The target is small ribosomal subunit protein uS15 from the Terrabacteria group.

Target sequence: MSDNRLHEKDTGSPEVQIAIFSERINHLTDHLKLHAHDHNSRRGLLQLVGKRRRLLNYLQRKDVERYRAVIAKLGLRR

Starting antibody Fv, with each chain numbered sequentially: VH: QVQLQESGGGLVNLGGSMTLSCVASGFILFLYTMSWVRQTPEKTLELVAAIDDVDGIQYYPDTLKGRVTISRDNAKKTLYLQMSSLNFEDTALYYCARGESKIDAMAYWGQGTTVTVSS VL: DIELTQSPPSLPVSLGDQVSISCRSSQSLLDSKGNNLLHWYLQKPGQSPKLVIYKASNRFSGVPDRFSGSGSGTDFTLKISRVAAEDLGLYFCSQTLYDIPTFGSGTKLEIK

Folding the sequences together gives this model.
Amino acid sequence: MSDNRLHEKDTGSPEVQIAIFSERINHLTDHLKLHAHDHNSRRGLLQLVGKRRRLLNYLQRKDVERYRAVIAKLGLRR
Amino acid sequence: QVQLQESGGGLVNLGGSMTLSCVASGFILFLYTMSWVRQTPEKTLELVAAIDDVDGIQYYPDTLKGRVTISRDNAKKTLYLQMSSLNFEDTALYYCARGESKIDAMAYWGQGTTVTVSS
Amino acid sequence: DIELTQSPPSLPVSLGDQVSISCRSSQSLLDSKGNNLLHWYLQKPGQSPKLVIYKASNRFSGVPDRFSGSGSGTDFTLKISRVAAEDLGLYFCSQTLYDIPTFGSGTKLEIK
Repeated sequence: MSDNRLHEKDTGSPEVQIAIFSERINHLTDHLKLHAHDHNSRRGLLQLVGKRRRLLNYLQRKDVERYRAVIAKLGLRR
Repeated sequence: QVQLQESGGGLVNLGGSMTLSCVASGFILFLYTMSWVRQTPEKTLELVAAIDDVDGIQYYPDTLKGRVTISRDNAKKTLYLQMSSLNFEDTALYYCARGESKIDAMAYWGQGTTVTVSS
Repeated sequence: DIELTQSPPSLPVSLGDQVSISCRSSQSLLDSKGNNLLHWYLQKPGQSPKLVIYKASNRFSGVPDRFSGSGSGTDFTLKISRVAAEDLGLYFCSQTLYDIPTFGSGTKLEIK
């Protein structure tokens, strides 16, 4: 699930998409801590956070055990 | 330059409510875990509330759940603490603090605002 | 709840002394990544707390190298090799292993 697949046609899994969003969120967060005036990146970060939240909510409703596993694997908060 | 400035303290009656504010400058508020920590007259430090970076998940000690709320307004660069049903044990100096995720500690603190609960 | 017991509660010193402050945790503060999530703060008189040591042994930016932290699991020590006037005040240990940080009761470092 943490492989380099970025397309749904191979896995399509919410876990893979959440991991990709989380990596991008972490990168943009670190970037904005150094470049606070980059408003385009700030907007992009907020959009990614919203996308990840919706996908986490979807996974939680569909399969709570998969949700708990992805939260634990990625170090996310419940 | 990171700056945190608390306000809204003062004298409040037993059983009353209050809202504290912390104005943040020099950083983007929602990118950091933010906390309210109080110091009692005996100099004991206690977490009152925290709000996680980015996702905004809120944390409260079990002893304070139900009467304390932390929130943030990123547009106003302001962190809030709402407390209700105040008792004498709530008399303290209330600090706003910014967490550092890679350090996992509170690296920046404001000057504090004093709340005194009286009868 | 993780209890942190500091000793001594008060530590009278002369400038230039070497001193140690102890913090004992009711349970291990070692996380799954091998970090000891124990931190030290100094509150100088009339000031807010300032971070000194994070994750047991790392000096925060701007902290002089006369400060060192050691320990693992449940037993932690802050050492000051040559106490200076600016080191006087109230020292707290703190843990962040779980969602709610807790603090030790404090150690007051003061002139004899």

All structures and binding effects described here are computed, and none has been measured.

## Trial 1: Positions 28, 30, 31 and 57

The heavy-chain replacements Ile28Gly, Phe30Ile, Leu31Val and Ile57Phe together send computed binding sharply down. In the starting CDR-H1, Ile28 rests on target Ala36, Phe30 on target Leu45 and Leu46, and Leu31 on target Thr29, Leu32 and Lys33. Ile57, in CDR-H2, only grazes the target. The variant cannot be placed reliably. Shrinking the CDR-H1 side chains probably removes hydrophobic contact, though no single replacement can be blamed.

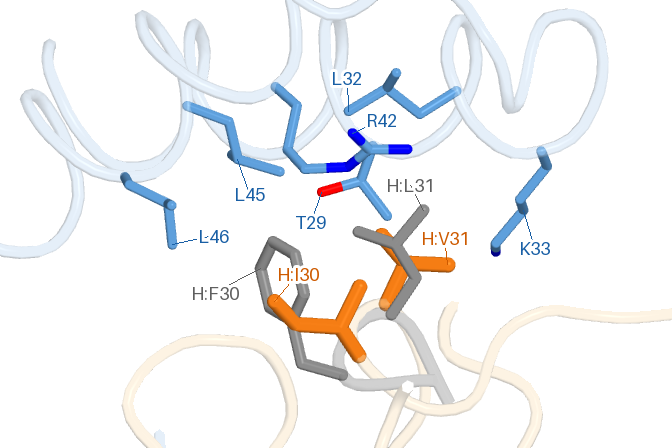
Heavy-chain Leu31Val and Phe30Ile near target Leu32, Lys33, Leu45 and Leu46, with old side chains gray, new ones orange and target residues blue. Here and below, any dashes link polar atoms that lie close in one sampled model; a bond that most other predictions lack is treated as absent in the text.

## Trial 2: Position 30

With heavy-chain Phe30Ser alone, predicted affinity is much lower. The phenyl ring lay against target Leu45 and Leu46, and without it no dependable complex emerges. A small, polar serine is presumably unable to cover those leucines.

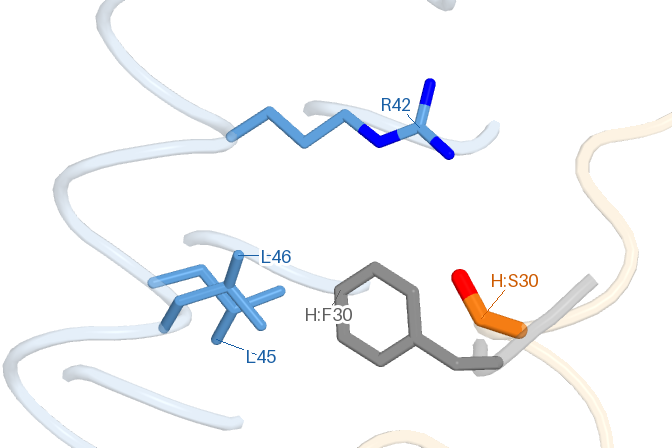
Heavy-chain Phe30Ser beside target Arg42, Leu45 and Leu46.

## Trial 3: Positions 32 and 59

Heavy-chain Tyr32Glu with Tyr59Pro comes out far behind in the prediction. Tyr32 leaned on target Lys33 and Tyr59 on target Arg77, while the variant's position is uncertain. Aromatic rings suit the long side chains of lysine and arginine, and both rings are lost here. Proline may also distort CDR-H2.

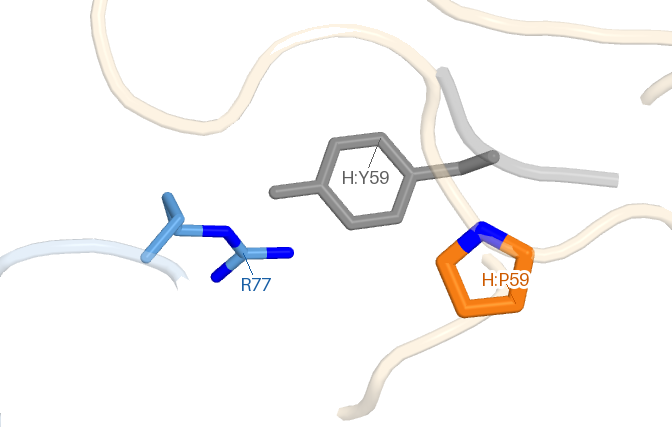
Heavy-chain Tyr59Pro near target Arg77, with the variant laid onto the earlier design's pose.

## Trial 4: Positions 28 and 55

Combining heavy-chain Ile28Pro and Asp55Thr gives what is expected to be a much weaker binder. Ile28 touched target Ala36, and Asp55, in CDR-H2, formed a salt bridge with target Arg52. No trustworthy arrangement is found for the variant. Threonine cannot supply the charge and proline constrains the backbone, so either could be responsible.

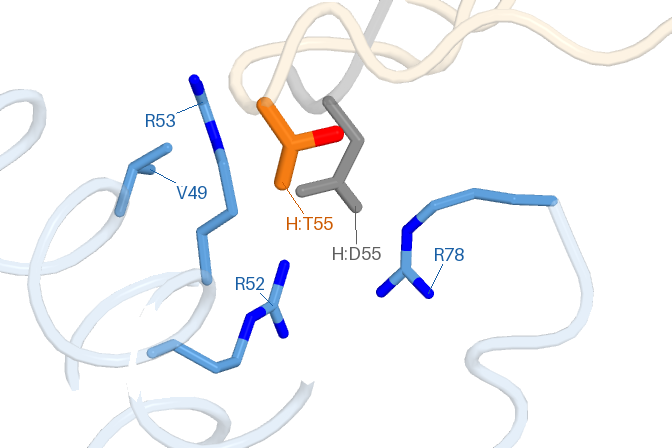
Heavy-chain Asp55Thr among target Val49, Arg52, Arg53 and Arg78.

## Trial 5: Position 101

Heavy-chain Ser101Arg, in CDR-H3, raises predicted affinity. The serine only brushed target Lys33, and the arginine holds no consistent contact with the target, so the contacts do not explain the gain. Arg101 is carried forward in the best design so far.

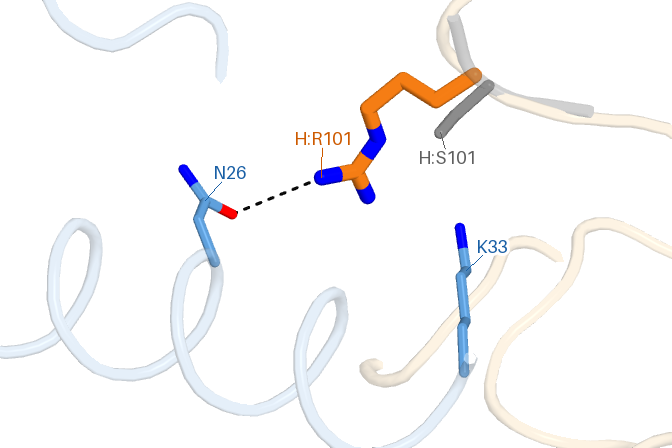
Heavy-chain Ser101Arg near target Asn26 and Lys33.

## Trial 6: Positions 30 and 55

Computed binding goes down steeply with heavy-chain Phe30Tyr and Asp55Ile. In the best design so far, Phe30 meets target Arg42, Leu45 and Leu46, and Asp55 pairs with target Arg52. The variant has no reliable placement. Isoleucine cannot make the salt bridge, and tyrosine brings a hydroxyl toward a largely nonpolar patch, but the two effects cannot be separated.

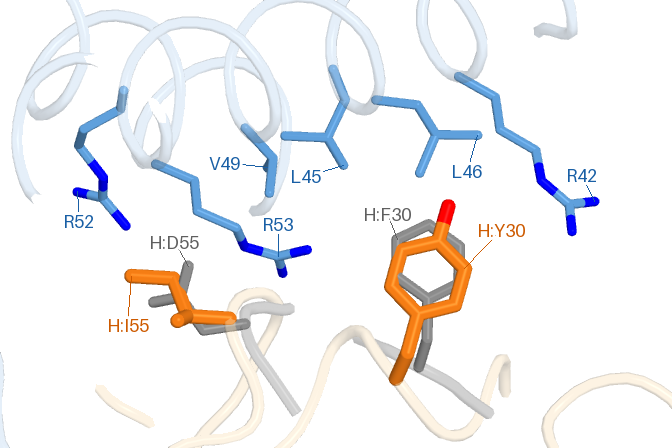
Heavy-chain Phe30Tyr and Asp55Ile with target Arg42, Leu45, Leu46 and Arg52.

## Trial 7: Positions 52 and 54

The heavy-chain pair Asp52Gly and Val54Thr falls far behind in the prediction. Asp52 was at the edge of target Arg77, and Val54 sat against target Val49. How the variant would bind is unclear. Threonine swaps a methyl for a hydroxyl at a nonpolar contact, while glycine may loosen CDR-H2.

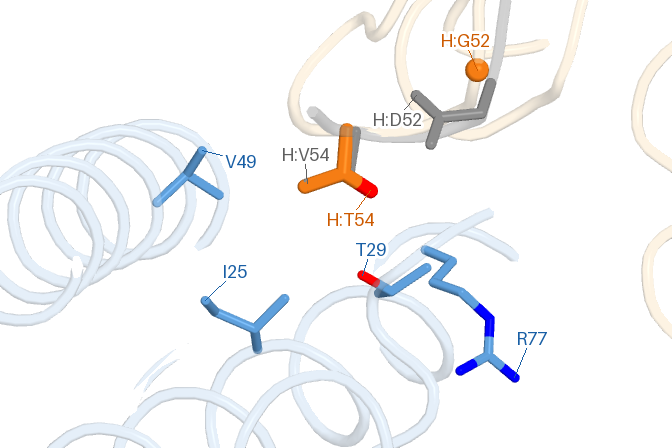
Heavy-chain Val54Thr and Asp52Gly near target Ile25, Thr29, Val49 and Arg77.

## Trial 8: Position 52

Heavy-chain Asp52Glu leaves predicted affinity about the same. Like the aspartate, the longer glutamate only skims target Arg77, although heavy-chain Tyr59 loses its packing against that arginine. Extra reach seems to add little here, and the replacement is not kept.

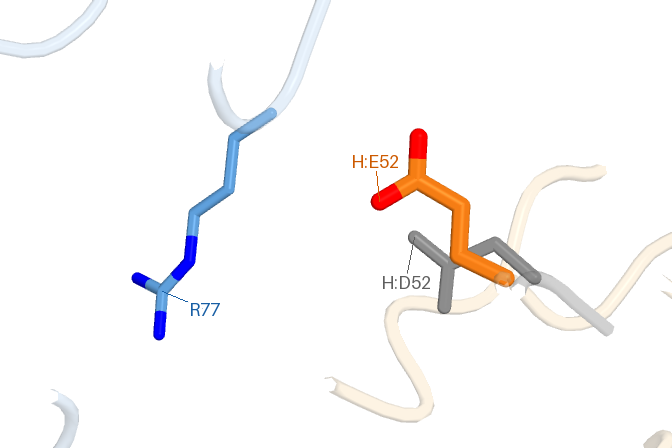
Heavy-chain Asp52Glu beside target Arg77.

## Trial 9: Positions 30, 31, 59 and 100

A design with heavy-chain Phe30Ile, Leu31Met, Tyr59Lys and Glu100Leu is expected to be a far weaker binder. Phe30 and Leu31 fitted against the target's helices, Tyr59 lay on target Arg77, and Glu100 lightly touched target Lys33. No credible complex remains. Reshaped hydrophobic contacts, a positive charge near target Arg77 and a lost acid could each contribute.

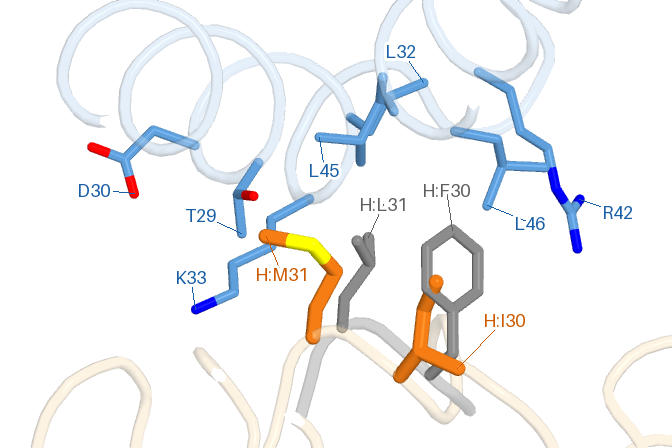
Heavy-chain Leu31Met and Phe30Ile near target Leu32, Lys33, Leu45 and Leu46, with the variant laid onto the earlier design's pose.

## Trial 10: Position 31

On its own, heavy-chain Leu31Gln makes computed binding drop sharply. Leucine nestled among target Thr29, Leu32 and Lys33, whereas the glutamine variant cannot be positioned with any certainty. The two side chains are similar in size, which suggests that this site depends on leucine's branched, nonpolar shape.

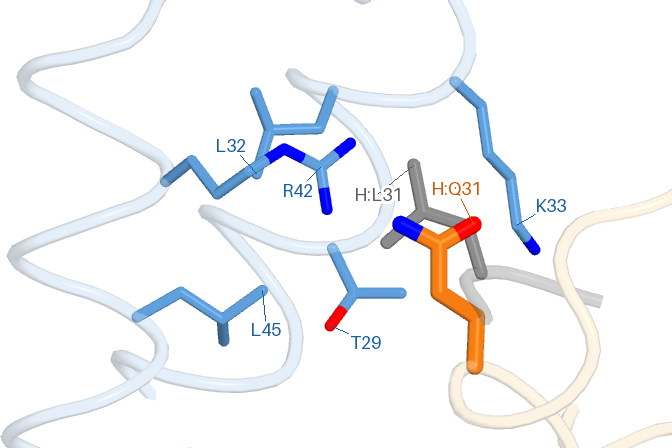
Heavy-chain Leu31Gln facing target Thr29, Leu32 and Lys33.

## Trial 11: Positions 31 and 55

Predicted affinity is far lower with heavy-chain Leu31Asp and Asp55Gln. Aspartate puts a charge where leucine lay against target Leu32 and its neighbors, and glutamine removes the charge that paired with target Arg52. The variant's placement is again unreliable. Since losing Leu31 alone is so costly, this trial says little about position 55.

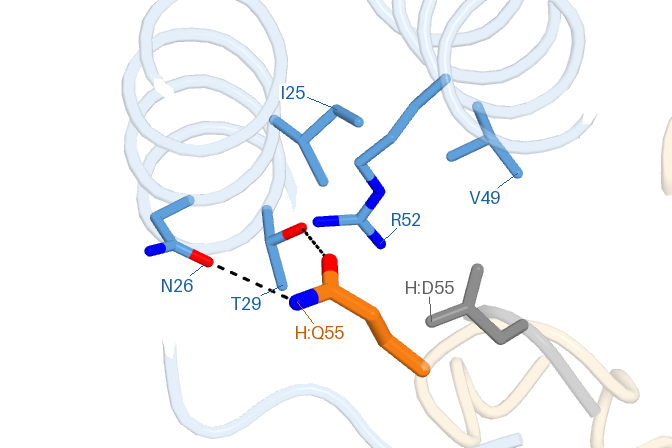
Heavy-chain Asp55Gln near target Thr29, Val49 and Arg52.

## Trial 12: Position 55

Heavy-chain Asp55Glu comes out ahead in the prediction. Aspartate bridged only to target Arg52. Glutamate keeps that salt bridge, adds one to target Arg53 and lies against target Val49. Its extra methylene probably lets the same charge reach further along this basic helix. Although heavy-chain Leu31 loses contact with target Thr29, Glu55 joins Arg101 in the best design so far.

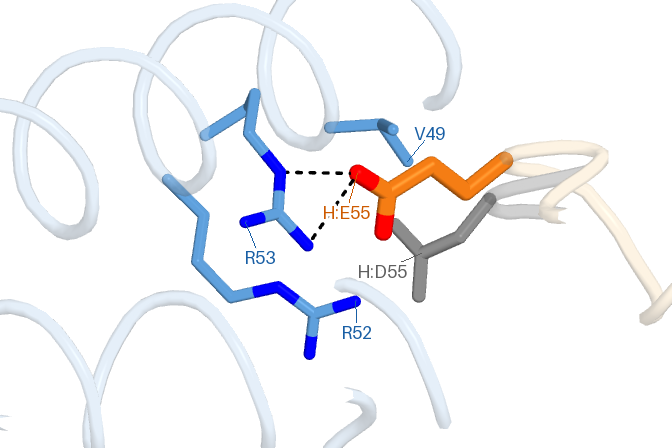
Heavy-chain Asp55Glu with target Val49, Arg52 and Arg53.

## Trial 13: Heavy-chain 53 and light-chain 99

Heavy-chain Asp53Gly together with light-chain Asp99Gly brings computed binding far down. Asp53 had no lasting target contact. Asp99, in CDR-L3, began in a salt bridge with target Arg77 but by now only grazes it. Neither glycine engages the target, while heavy-chain Leu31 regains target Thr29 and heavy-chain Tyr59 hydrogen-bonds to the backbone of target Arg77. These contacts do not account for the loss, which might reflect more flexible loops.

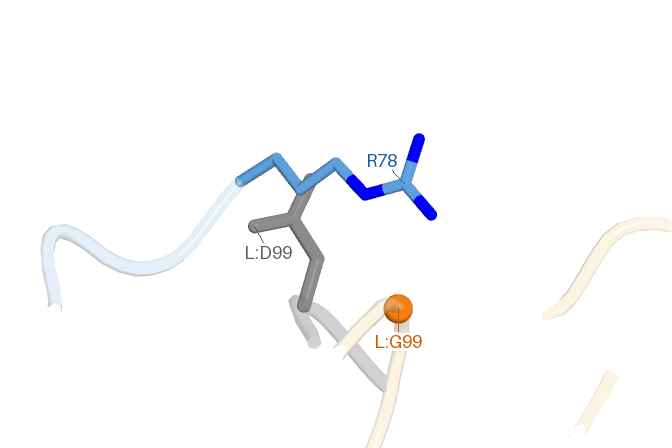
Light-chain Asp99Gly near target Arg78, with the old binder laid onto the new pose.

## Trial 14: Heavy-chain 54 and light-chain 99

With heavy-chain Val54His and light-chain Asp99Asn, the design is expected to be a stronger binder. Valine touched target Leu45 and Val49. The larger histidine also reaches target Ile25 and Thr29, hydrogen-bonding to the threonine. Asn99 makes only glancing contact with target Arg77 and Arg78.

Elsewhere in the heavy chain, Ile28 gains target Leu32 and Phe30 gains target Leu46, while Glu55 loses its packing with target Val49 and Tyr59 with target Arg77. Histidine's wider reach is a plausible cause, but neither replacement is tested alone. Both are carried forward.

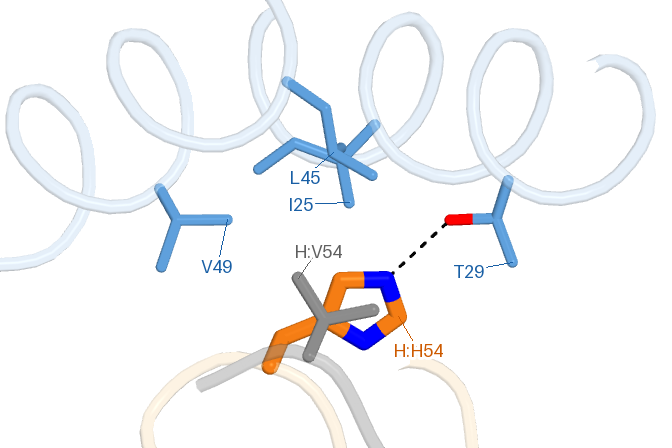
Heavy-chain Val54His among target Ile25, Thr29, Leu45 and Val49.

## Trial 15: Position 28

Heavy-chain Ile28Gly lowers predicted affinity greatly. Isoleucine spanned target Leu32, Ala36 and Arg42, whereas glycine makes no stable contact, and heavy-chain Phe30 slips off target Leu46. Heavy-chain Lys102 gains a salt bridge with target Asp30, and light-chain Asn99 a hydrogen bond to the backbone of target Arg78. These polar gains apparently cannot make up for the lost hydrophobic contact.

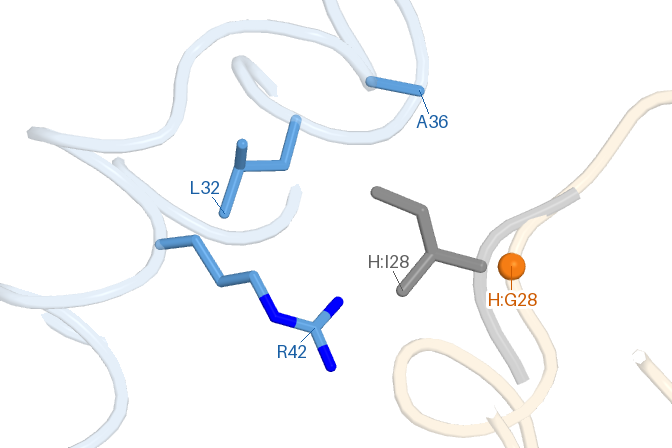
Heavy-chain Ile28Gly beside target Leu32, Ala36 and Arg42.

## Trial 16: Positions 52, 53, 54 and 59

Computed binding goes up with heavy-chain Asp52Glu, Asp53Gln, His54Val and Tyr59Phe. The antibody shifts on the target. Phe59 lies against target Arg77 and Arg78, which tyrosine had only brushed. Glu52 grazes the same arginines and Gln53 grazes target Thr29, where neither aspartate held a contact. The restored Val54 keeps only target Leu45, giving up histidine's hydrogen bond and broader packing.

Heavy-chain Glu55 regains target Val49 and adds a salt bridge to target Arg78, which heavy-chain Ile57 now also meets. Heavy-chain Ile28 loses target Leu32, and heavy-chain Phe30 loses target Leu46. A closer hold on the target's terminal arginines may outweigh these losses, though no one replacement earns the credit. All four enter the best design so far.

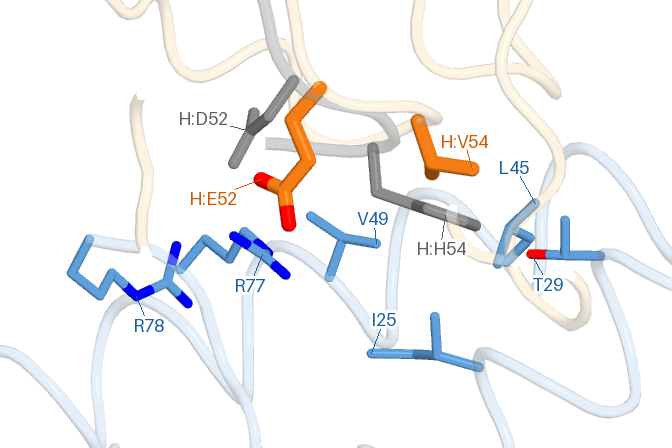
Heavy-chain His54Val and Asp52Glu with target Thr29, Leu45, Val49, Arg77 and Arg78.

## Trial 17: Position 32

Heavy-chain Tyr32Lys ends up far behind in the prediction. The ring that lay along target Lys33 gives way to a positive charge close to it, and light-chain Ser32 loses its hydrogen bond to the backbone of target Lys73. Repulsion is likely, but the earlier variant containing glutamate here also fared poorly, so losing the ring may matter too.

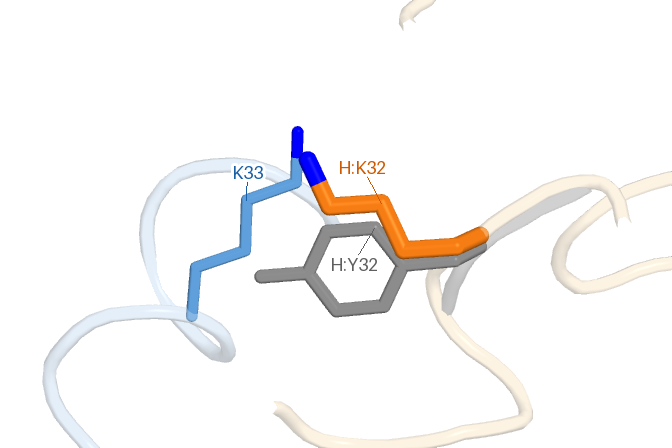
Heavy-chain Tyr32Lys next to target Lys33.

## The final design

The best design overall comes from trial 16, and its predicted affinity is far higher than at the start. It carries heavy-chain Asp52Glu, Asp53Gln, Asp55Glu, Tyr59Phe and Ser101Arg, plus light-chain Asp99Asn.

Final sequence: VH: QVQLQESGGGLVNLGGSMTLSCVASGFILFLYTMSWVRQTPEKTLELVAAIEQVEGIQFYPDTLKGRVTISRDNAKKTLYLQMSSLNFEDTALYYCARGERKIDAMAYWGQGTTVTVSS VL: DIELTQSPPSLPVSLGDQVSISCRSSQSLLDSKGNNLLHWYLQKPGQSPKLVIYKASNRFSGVPDRFSGSGSGTDFTLKISRVAAEDLGLYFCSQTLYNIPTFGSGTKLEIK

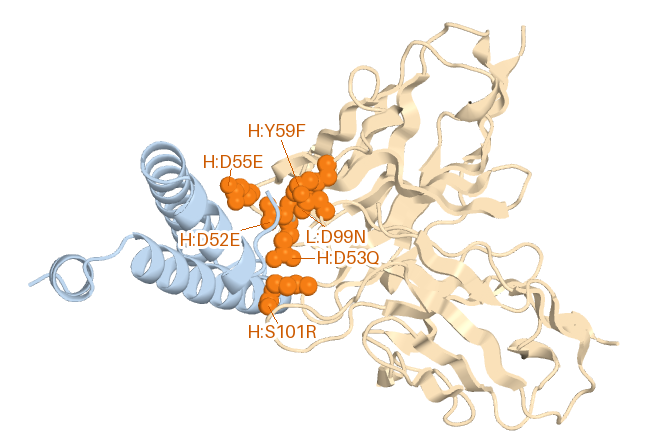
The final complex, with the target pale blue, the binder pale orange and side chains that differ from the start as orange spheres.

## What this target wants

The predictions favor a hydrophobic and aromatic CDR-H1. In the confidently modelled final complex, heavy-chain Ile28 meets target Ala36, Phe30 meets target Arg42, Leu31 covers target Thr29, Leu32 and Lys33, and Tyr32 lies along that lysine. Shrinking Ile28 or Phe30, making Leu31 polar or putting a positive charge in place of Tyr32 each greatly lowers computed binding.

In CDR-H2, they favor a long acid at heavy-chain position 55, where glutamate pairs with target Arg52, Arg53 and Arg78. Heavy-chain Ile57 and an aromatic ring at 59 cover the target's terminal loop, while position 54 accommodates valine or histidine near target Leu45.

Polar contacts complete the modelled interface, though their individual worth is mostly untested. Heavy-chain Arg101 and Lys102 pair with target Asp30, and heavy-chain Asp104 with target Arg77. Light-chain Thr96, Tyr98 and Asn99 hydrogen-bond to target Arg77 or Arg78, and light-chain Ser32 to the backbone of target Ala72 and Lys73.

The predictions argue against removing the acid at heavy-chain 55 or introducing glycine or proline into these loops, although most of that evidence comes from combined replacements.